# A nanobody interface with an OsmC family protein

The target is a bacterial OsmC family protein.

Target sequence: MKAEVTWVEGMKFEGLSESGHRVLLDGANPGEGPSPMELVLMAIGGCSSIDVVSILEKGRQAVTGCKVEIDTVRAETAPRVFKKIHLEFVVTGHELAEKQVARAVDLSMEKYCSVSLMLEKSVEITHGYRIVAA

Starting nanobody, numbered sequentially along the chain: EVQLVESGGGLVQPGGSLTLSCAASGSISSMDFIAWYRQAPGKKRELVAGIIFEDEISYMDSVKGRFTISRDNAKNSVYLQMNSLRAEDTAVYYCAAEGFGDYRPDYWGQGTLVTVSS

Predicted complex (target, then binder):
């Protein structure tokens, strides 16, 4: 897998994926796009949510929404790496089976999500879930 | 790489029965989703029956009580018993062994035709 990141101006960069998709990155706070560290959080949330939704749909669960609330603890000194990441999956649907939701989240975080499996070698990652009736 | 080969399709009258078989060239016991799909002419492919997490079975509503999915890990095989067949069950049936996530391989058979007609 390949990607390019090109300086635009100031602290702004443009990411280009091999598949041809563009994302603005901005190191400024506040900025005009997500910071690199914010993109890491969106990557783990996105990667894991894809699995959760796919597993639940194949289990014929009537899922109507999936949101991941992400909280972190960063090192107090530079380079201020993530020390802890917690993912709280908020799964919305009709008469969802709690056992299936719990198993989908566990399987994603422990087996399928490559971003989580890569990061957990250096970051403490925890997860939980809650179900919301649609 | 695992190859899946379906068999057991054919022509059957309404109310009849067929057993579809799917032989895998290697172990599918580690795949988290084992399923039968079907596709009728001019329609999207639809999930008919699946085994997820090795112990959870689901069926599309229109086949509940008529179809039974099973697997035999020792023989690397998946089966679909189809009873009380109806004209709307006419389709090409595909066996699938699937993983989840962007990097999990999916294996699909070539399909076997089931025609329910008098």
């Amino acid at each position: 897998m390949k990607a390019e990141v090109t300086w635009v101006e100031g602290m702004k960069f443009e990411g280009l994926s091999e598949s041809g998709h563009r994302v603005l990155l901005d190191g400024a706070n506040p900025g005009e796009g997500p910071s690199p560290m914010e993109l890491v959080l969106m990557a783990i949330g996105g990667c894991s949510s894809i699995d959760v939704v796919s597993i639940l749909e194949k289990g014929r669960q009537a899922v109507t929404g999936c949101k991941v609330e992400i909280d972190t603890v960063r090192a107090e000194t530079a380079p201020r790496v993530f020390k802890k990441i917690h993912l709280e999956f908020v799964v919305t649907g009709h008469e969802l089976a709690e056992k299936q939701v719990a198993r989908a989240v566990d399987l994603s975080m422990e087996k399928y999500c490559s971003v989580s499996l890569m990061l957990e070698k250096s970051v403490e990652i925890t997860h939980g879930y809650r179900i919301v009736a649609a | 790489e695992v190859q899946l080969v379906e068999s057991g399709g054919g022509l059957v009258q309404p109310g009849g029965s067929l057993t579809l078989s799917c032989a895998a060239s290697g172990s599918i016991s580690s795949m988290d989703f084992i399923a039968w799909y079907r596709q009728a002419p001019g329609k999207k492919r639809e999930l008919v029956a699946g085994i997820i997490f090795e112990d959870e079975i689901s069926y599309m509503d229109s086949v509940k009580g008529r179809f039974t999915i099973s697997r035999d890990n020792a023989k690397n095989s998946v089966y679909l018993q189809m009873n009380s067949l109806r004209a709307e069950d006419t389709a090409v049936y595909y066996c699938a062994a699937e993983g989840f996530g962007d990097y999990r391989p999916d294996y699909w058979g070539q399909g076997t035709l089931v025609t329910v007609s008098s």

All structures and outcomes here are computed predictions, and none has been checked by experiment.

## CDR2, CDR1 and the target's K58 to R60 segment

The first step mutates S to N at position 58 in the binder's CDR2, and by the model the design becomes far more likely to bind. The starting nanobody has no reliable placement on the target, whereas N58 lies against target R60 and hydrogen bonds to it and to the backbone of target K58. The longer amide side chain plausibly reaches groups that serine cannot. This variant becomes the current lead.

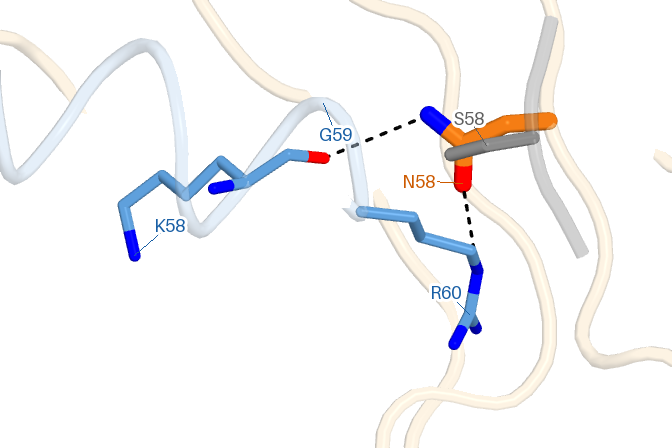
S to N at position 58, with the old side chain in gray, the new one in orange and target K58, G59 and R60 in blue. Only one of the repeated predictions is pictured each time, with dashes for its possible hydrogen bonds; the discussion ignores those that don't recur across predictions.

Mutating F to I at position 33 in CDR1 makes predicted binding far less likely. Both side chains rest on target K58, but their neighbors shift. Binder Y37 and F53 gain contacts with K58, and F100 with target D51, while I52 leaves K58, F53 leaves target R103, and N58 loses its backbone partner. The aromatic ring may therefore help set the binder's orientation, and it is retained.

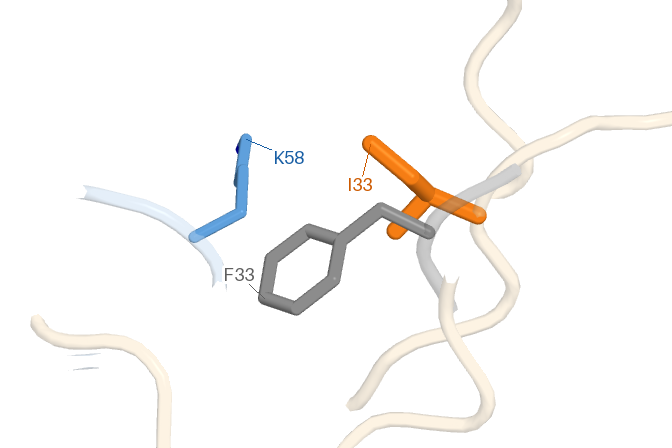
F to I at position 33, beside target K58.

With Y to F at position 59 in CDR2, the model finds the design about as likely to bind as the current lead. Y59 only grazes target R60, and F59 hydrogen bonds to it through the main chain, which needs no particular side chain. The hydroxyl appears dispensable, but the mutation is not carried forward.

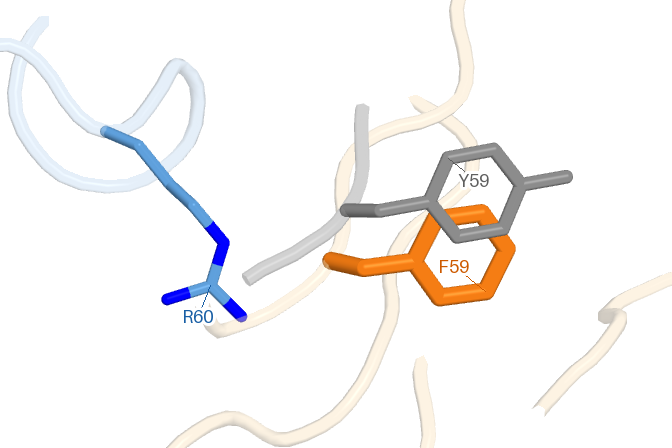
Y to F at position 59, beside target R60.

## The binding loops against the target's helices

The next step combines D to I at position 32 in CDR1, F to M at position 53 in CDR2 and E to D at position 98 in CDR3. Binding is far less likely by the model, which cannot settle on a pose. In the current lead, D32 hydrogen bonds to target Y112, F53 covers target I55, R103 and L107, and E98 forms a salt bridge with target K58. Losing the polar group, losing the ring or shortening the acid could each be responsible.

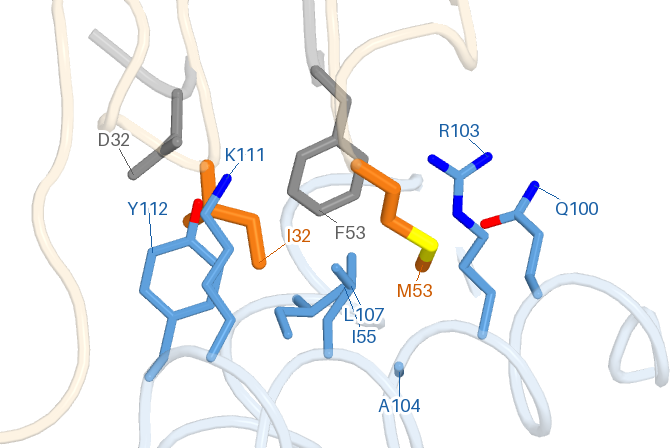
F to M at position 53 and D to I at position 32, with target I55, R103, L107 and Y112.

N to R at position 58, together with F to Y at position 100 and G to R at position 101 in CDR3, also leaves the design far less likely to bind in the model. No dependable pose remains. F100 of the current lead nestles among target S54, I55, K58 and Y112, while G101 brushes target D51 and Y112. Added bulk may crowd this spot, and arginine at position 58 may repel target R60.

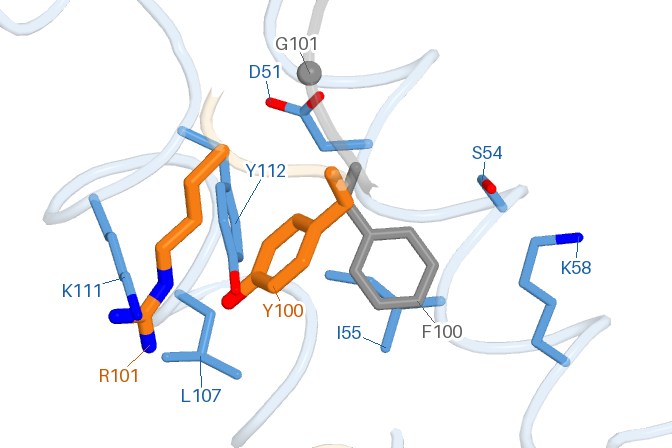
F to Y at position 100 and G to R at position 101, laid onto the earlier design's pose beside target D51, S54, I55, K58 and Y112.

Pairing F to G at position 33 with N to D at position 58 gives a design the model considers far less likely to bind. Its placement is uncertain. Glycine removes the ring resting on target K58, and aspartate, though opposite in charge to target R60, cannot donate a side-chain hydrogen bond as asparagine does. The two effects cannot be separated.

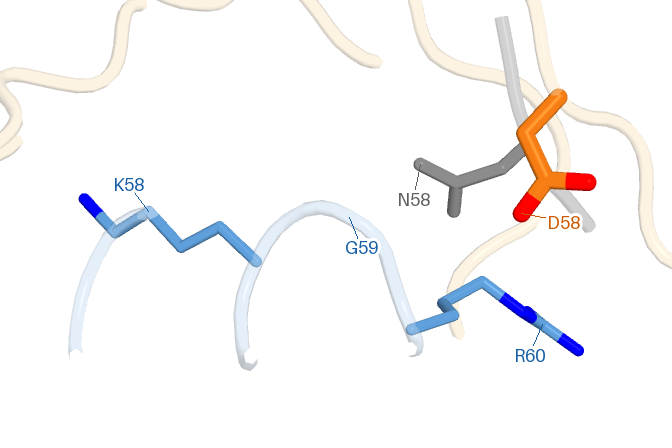
N to D at position 58, with target K58, G59 and R60.

Within CDR2, I to L at position 52 and E to I at position 56 leave the predicted likelihood of binding essentially unchanged. I52 sits against target K58, whereas L52 only skims target I55, K58 and G59. Position 56 trades a salt bridge with target R103 for packing on target Q100, and binder D55 takes over the bridge, which may compensate. Neither mutation is adopted here.

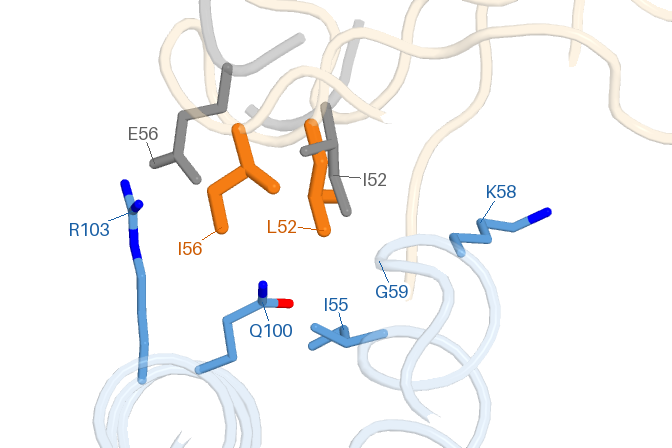
I to L at position 52 and E to I at position 56, with target I55, K58, Q100 and R103.

The model rates binding far less likely after F to W at position 33, I to Y at position 52 and N to D at position 58. The original residues all touch target K58, and the variant has no trustworthy pose. Larger aromatics may overfill the space around that lysine, although the aspartate is also a possible cause.

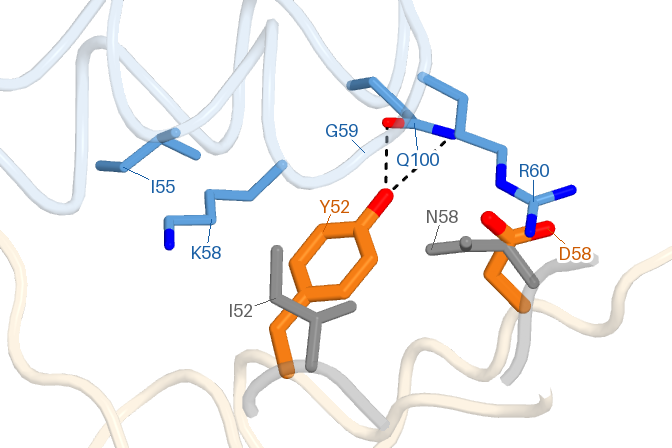
N to D at position 58 and I to Y at position 52, with target I55, K58, G59 and R60.

Combining I to L at position 52, F to G at position 53 and, in CDR3, G to N at position 99 makes the design less likely to bind by the model. G53 loses the ring's hold on target I55, R103 and L107, and L52 slips from target K58 to a faint contact with I55. Binder N58 gives up its hydrogen bonds and leans on target G59, while position 99 makes no stable contact in either form. The missing ring is a plausible cause, though it is not isolated.

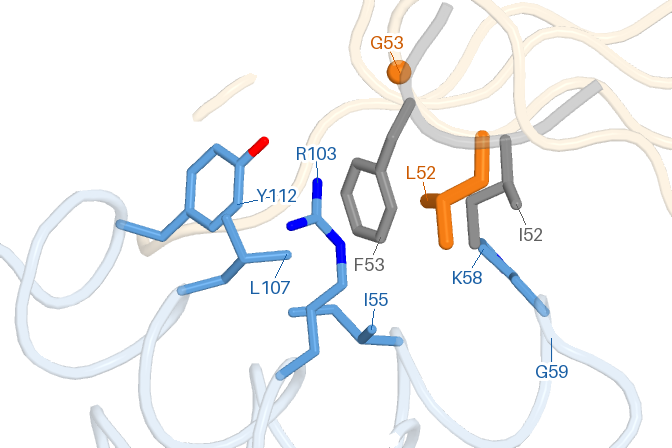
F to G at position 53 and I to L at position 52, with target I55, K58, R103 and L107.

## CDR3 near target D51, Y112 and S114

On its own, D to N at position 102 lowers the modelled likelihood of binding. D102 hydrogen bonds to target S114, whereas N102 makes only glancing contact with target C47, D51, Y112 and S114. A backbone hydrogen bond from binder V48 to target R60 also disappears. Because the side chains are so similar in size, the carboxylate, a stronger acceptor, seems to be what matters. D102 stays.

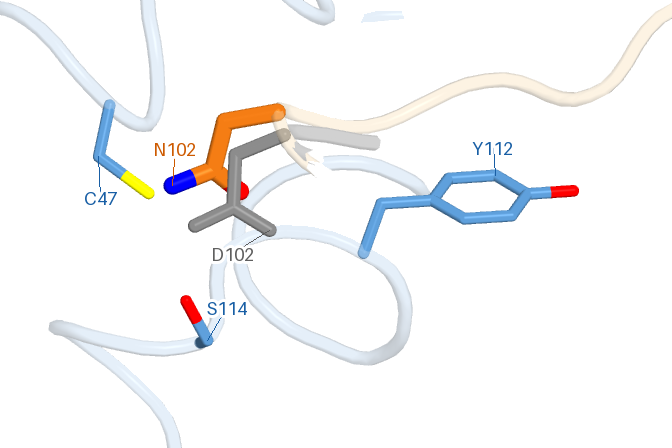
D to N at position 102, with target C47, Y112 and S114.

Next come F to L at position 100, G to W at position 101 and D to Q at position 102, and the variant is predicted to be far less likely to bind. It cannot be placed with confidence. The mutations remove the ring beside target I55 and Y112, put a bulky indole near target D51 and replace the acid that reaches target S114. Any of these could disrupt the fit.

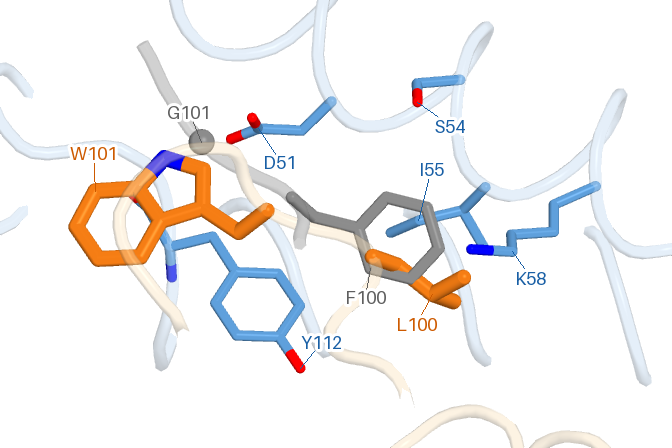
F to L at position 100 and G to W at position 101, with target D51, S54, I55, K58 and Y112.

F to T at position 100 with G to N at position 101 likewise makes binding far less likely in the model. No convincing pose emerges even with D102 intact. Threonine offers much less nonpolar surface than phenylalanine, and asparagine needs more room than glycine, so the loop probably depends on at least one of the original pair. The current lead still carries only the first mutation.

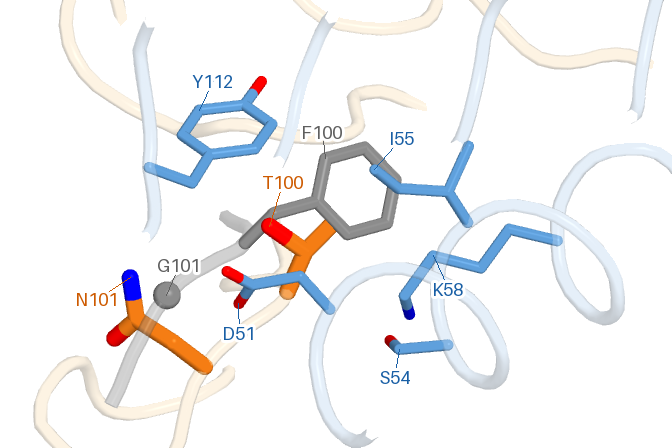
F to T at position 100 and G to N at position 101, with target D51, S54, I55, K58 and Y112.

## Loop positions in and around the contact surface

When I to L at position 52 is paired with G to H at position 99, the design is more likely to bind by the model. L52 rests on target K58 as I52 does, and position 99 still has no lasting target contact. Binder V48 and N58 lose their hydrogen bonds to the target's K58 to R60 segment, so the contacts do not explain the gain. Both mutations enter the current lead.

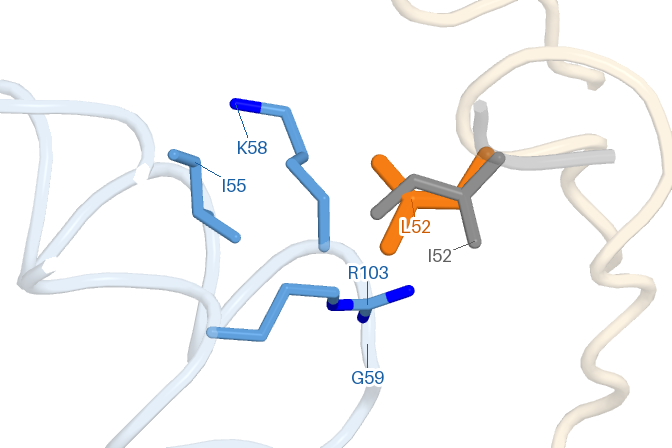
I to L at position 52, with target I55, K58, G59 and R103.

S to D at position 30 in CDR1 makes binding neither more nor less likely to any clear degree in the model. Neither residue holds a contact with the target, which fits the neutral result, and the current lead is unchanged.

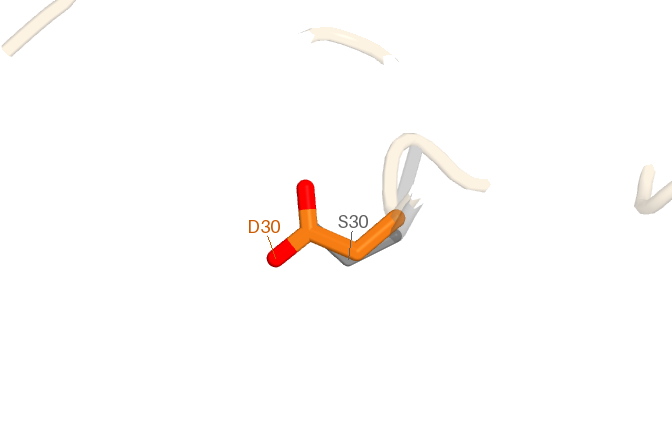
S to D at position 30, with no target residue close enough to be drawn.

The same S to D at position 30, now joined by M to I at position 31 in CDR1 and Y to F at position 103 in CDR3, raises the predicted likelihood of binding. Positions 30 and 31 make no stable target contact, but F103 settles against target Y112, which Y103 does not. Binder E98 adds packing on target K58, and D102 regains its hydrogen bond to target S114. Removing the hydroxyl may let CDR3 seat more closely, although no mutation can be credited alone. All three are carried forward.

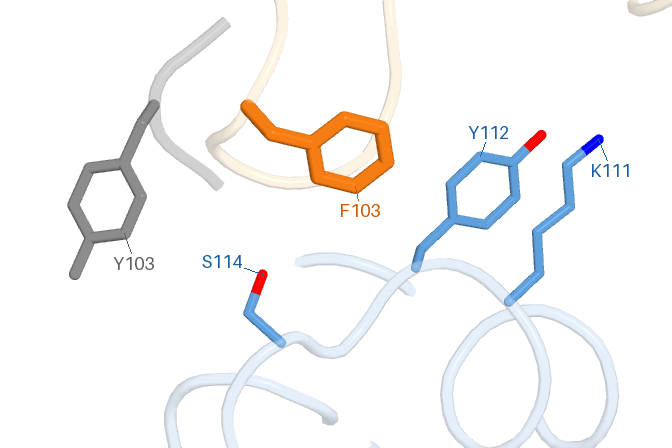
Y to F at position 103, with the old binder laid onto the new pose beside target K111, Y112 and S114.

After F to Y at position 53 in CDR2, the model finds the design far less likely to bind. Y53 keeps target R103 and L107 but loses target I55. Binder L52 and E98 stop packing against target K58, and new hydrogen bonds to that residue from Y37 and N58 do not make up for it. A hydroxyl seems poorly suited to this largely nonpolar patch, and F53 is retained.

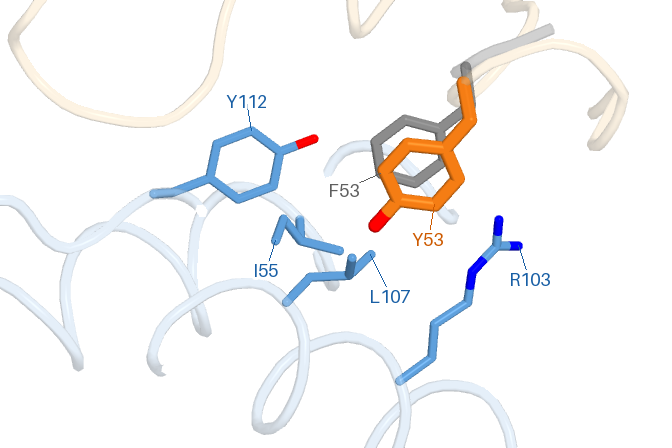
F to Y at position 53, with target I55, R103, L107 and Y112.

In CDR3, G to H at position 101 with R to M at position 104 makes modelled binding far less likely. The backbone of G101 hydrogen bonds to target D51 in the current lead, whereas H101 lies on target Y112. Binder F103 loses its place on Y112, and M104 lacks the slight contact R104 makes there. Histidine may displace F103, though the methionine could contribute, and both mutations are dropped.

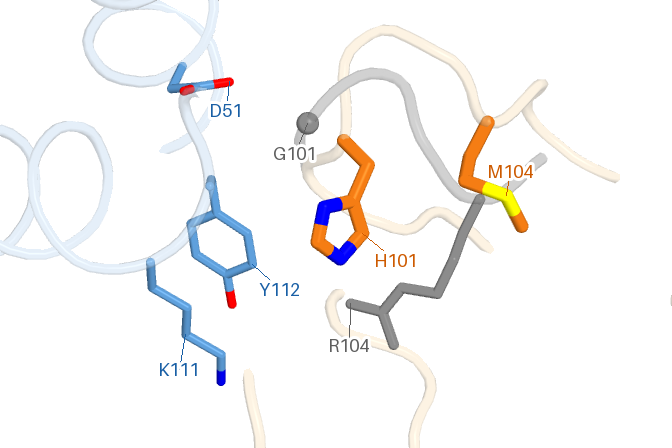
G to H at position 101 and R to M at position 104, with target D51, K111 and Y112.

## The interface as a whole

The best design carries S to D at position 30, M to I at position 31, I to L at position 52, S to N at position 58, G to H at position 99 and Y to F at position 103. By the model it is far more likely to bind than the start, and its interface is predicted with moderate confidence.

Final sequence: EVQLVESGGGLVQPGGSLTLSCAASGSISDIDFIAWYRQAPGKKRELVAGILFEDEINYMDSVKGRFTISRDNAKNSVYLQMNSLRAEDTAVYYCAAEHFGDFRPDYWGQGTLVTVSS

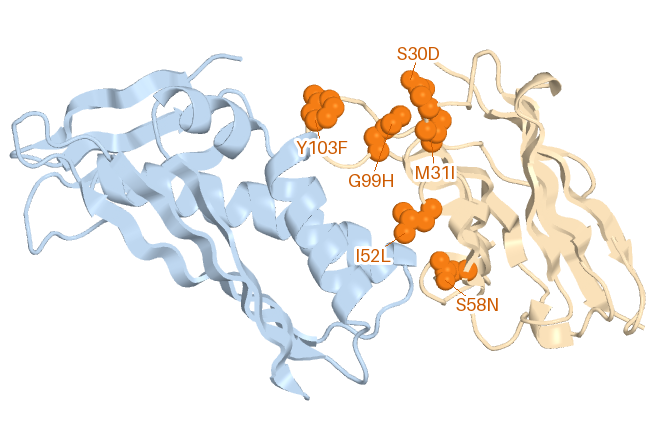
The final complex, with the target in pale blue, the binder in pale orange and side chains that differ from the start as orange spheres.

The predictions favor a binder that lays nonpolar rings on the target's helices: F33 on K58, F53 on I55, R103 and L107, F100 among S54, I55, K58 and Y112, and F103 on Y112. Single mutations support phenylalanine at positions 33 and 53, while the evidence at 100 and 103 comes from combinations. An aliphatic residue at position 52 adds packing on target K58.

Around these rings, the model prefers asparagine at position 58 beside target R60, although its hydrogen bonds need not persist, and aspartate at position 102 for target S114. Binder E98 and E56 pair with target K58 and R103 respectively, the latter role being replaceable. Binder D32 hydrogen bonds to target Y112, and the G101 backbone to target D51.

The predictions argue against isoleucine at binder position 33, an added hydroxyl at 53 and a neutral amide at 102. With less certainty, since these mutations are never isolated, they also disfavor a charge at position 58, larger rings around target K58 and anything bigger than glycine at position 101.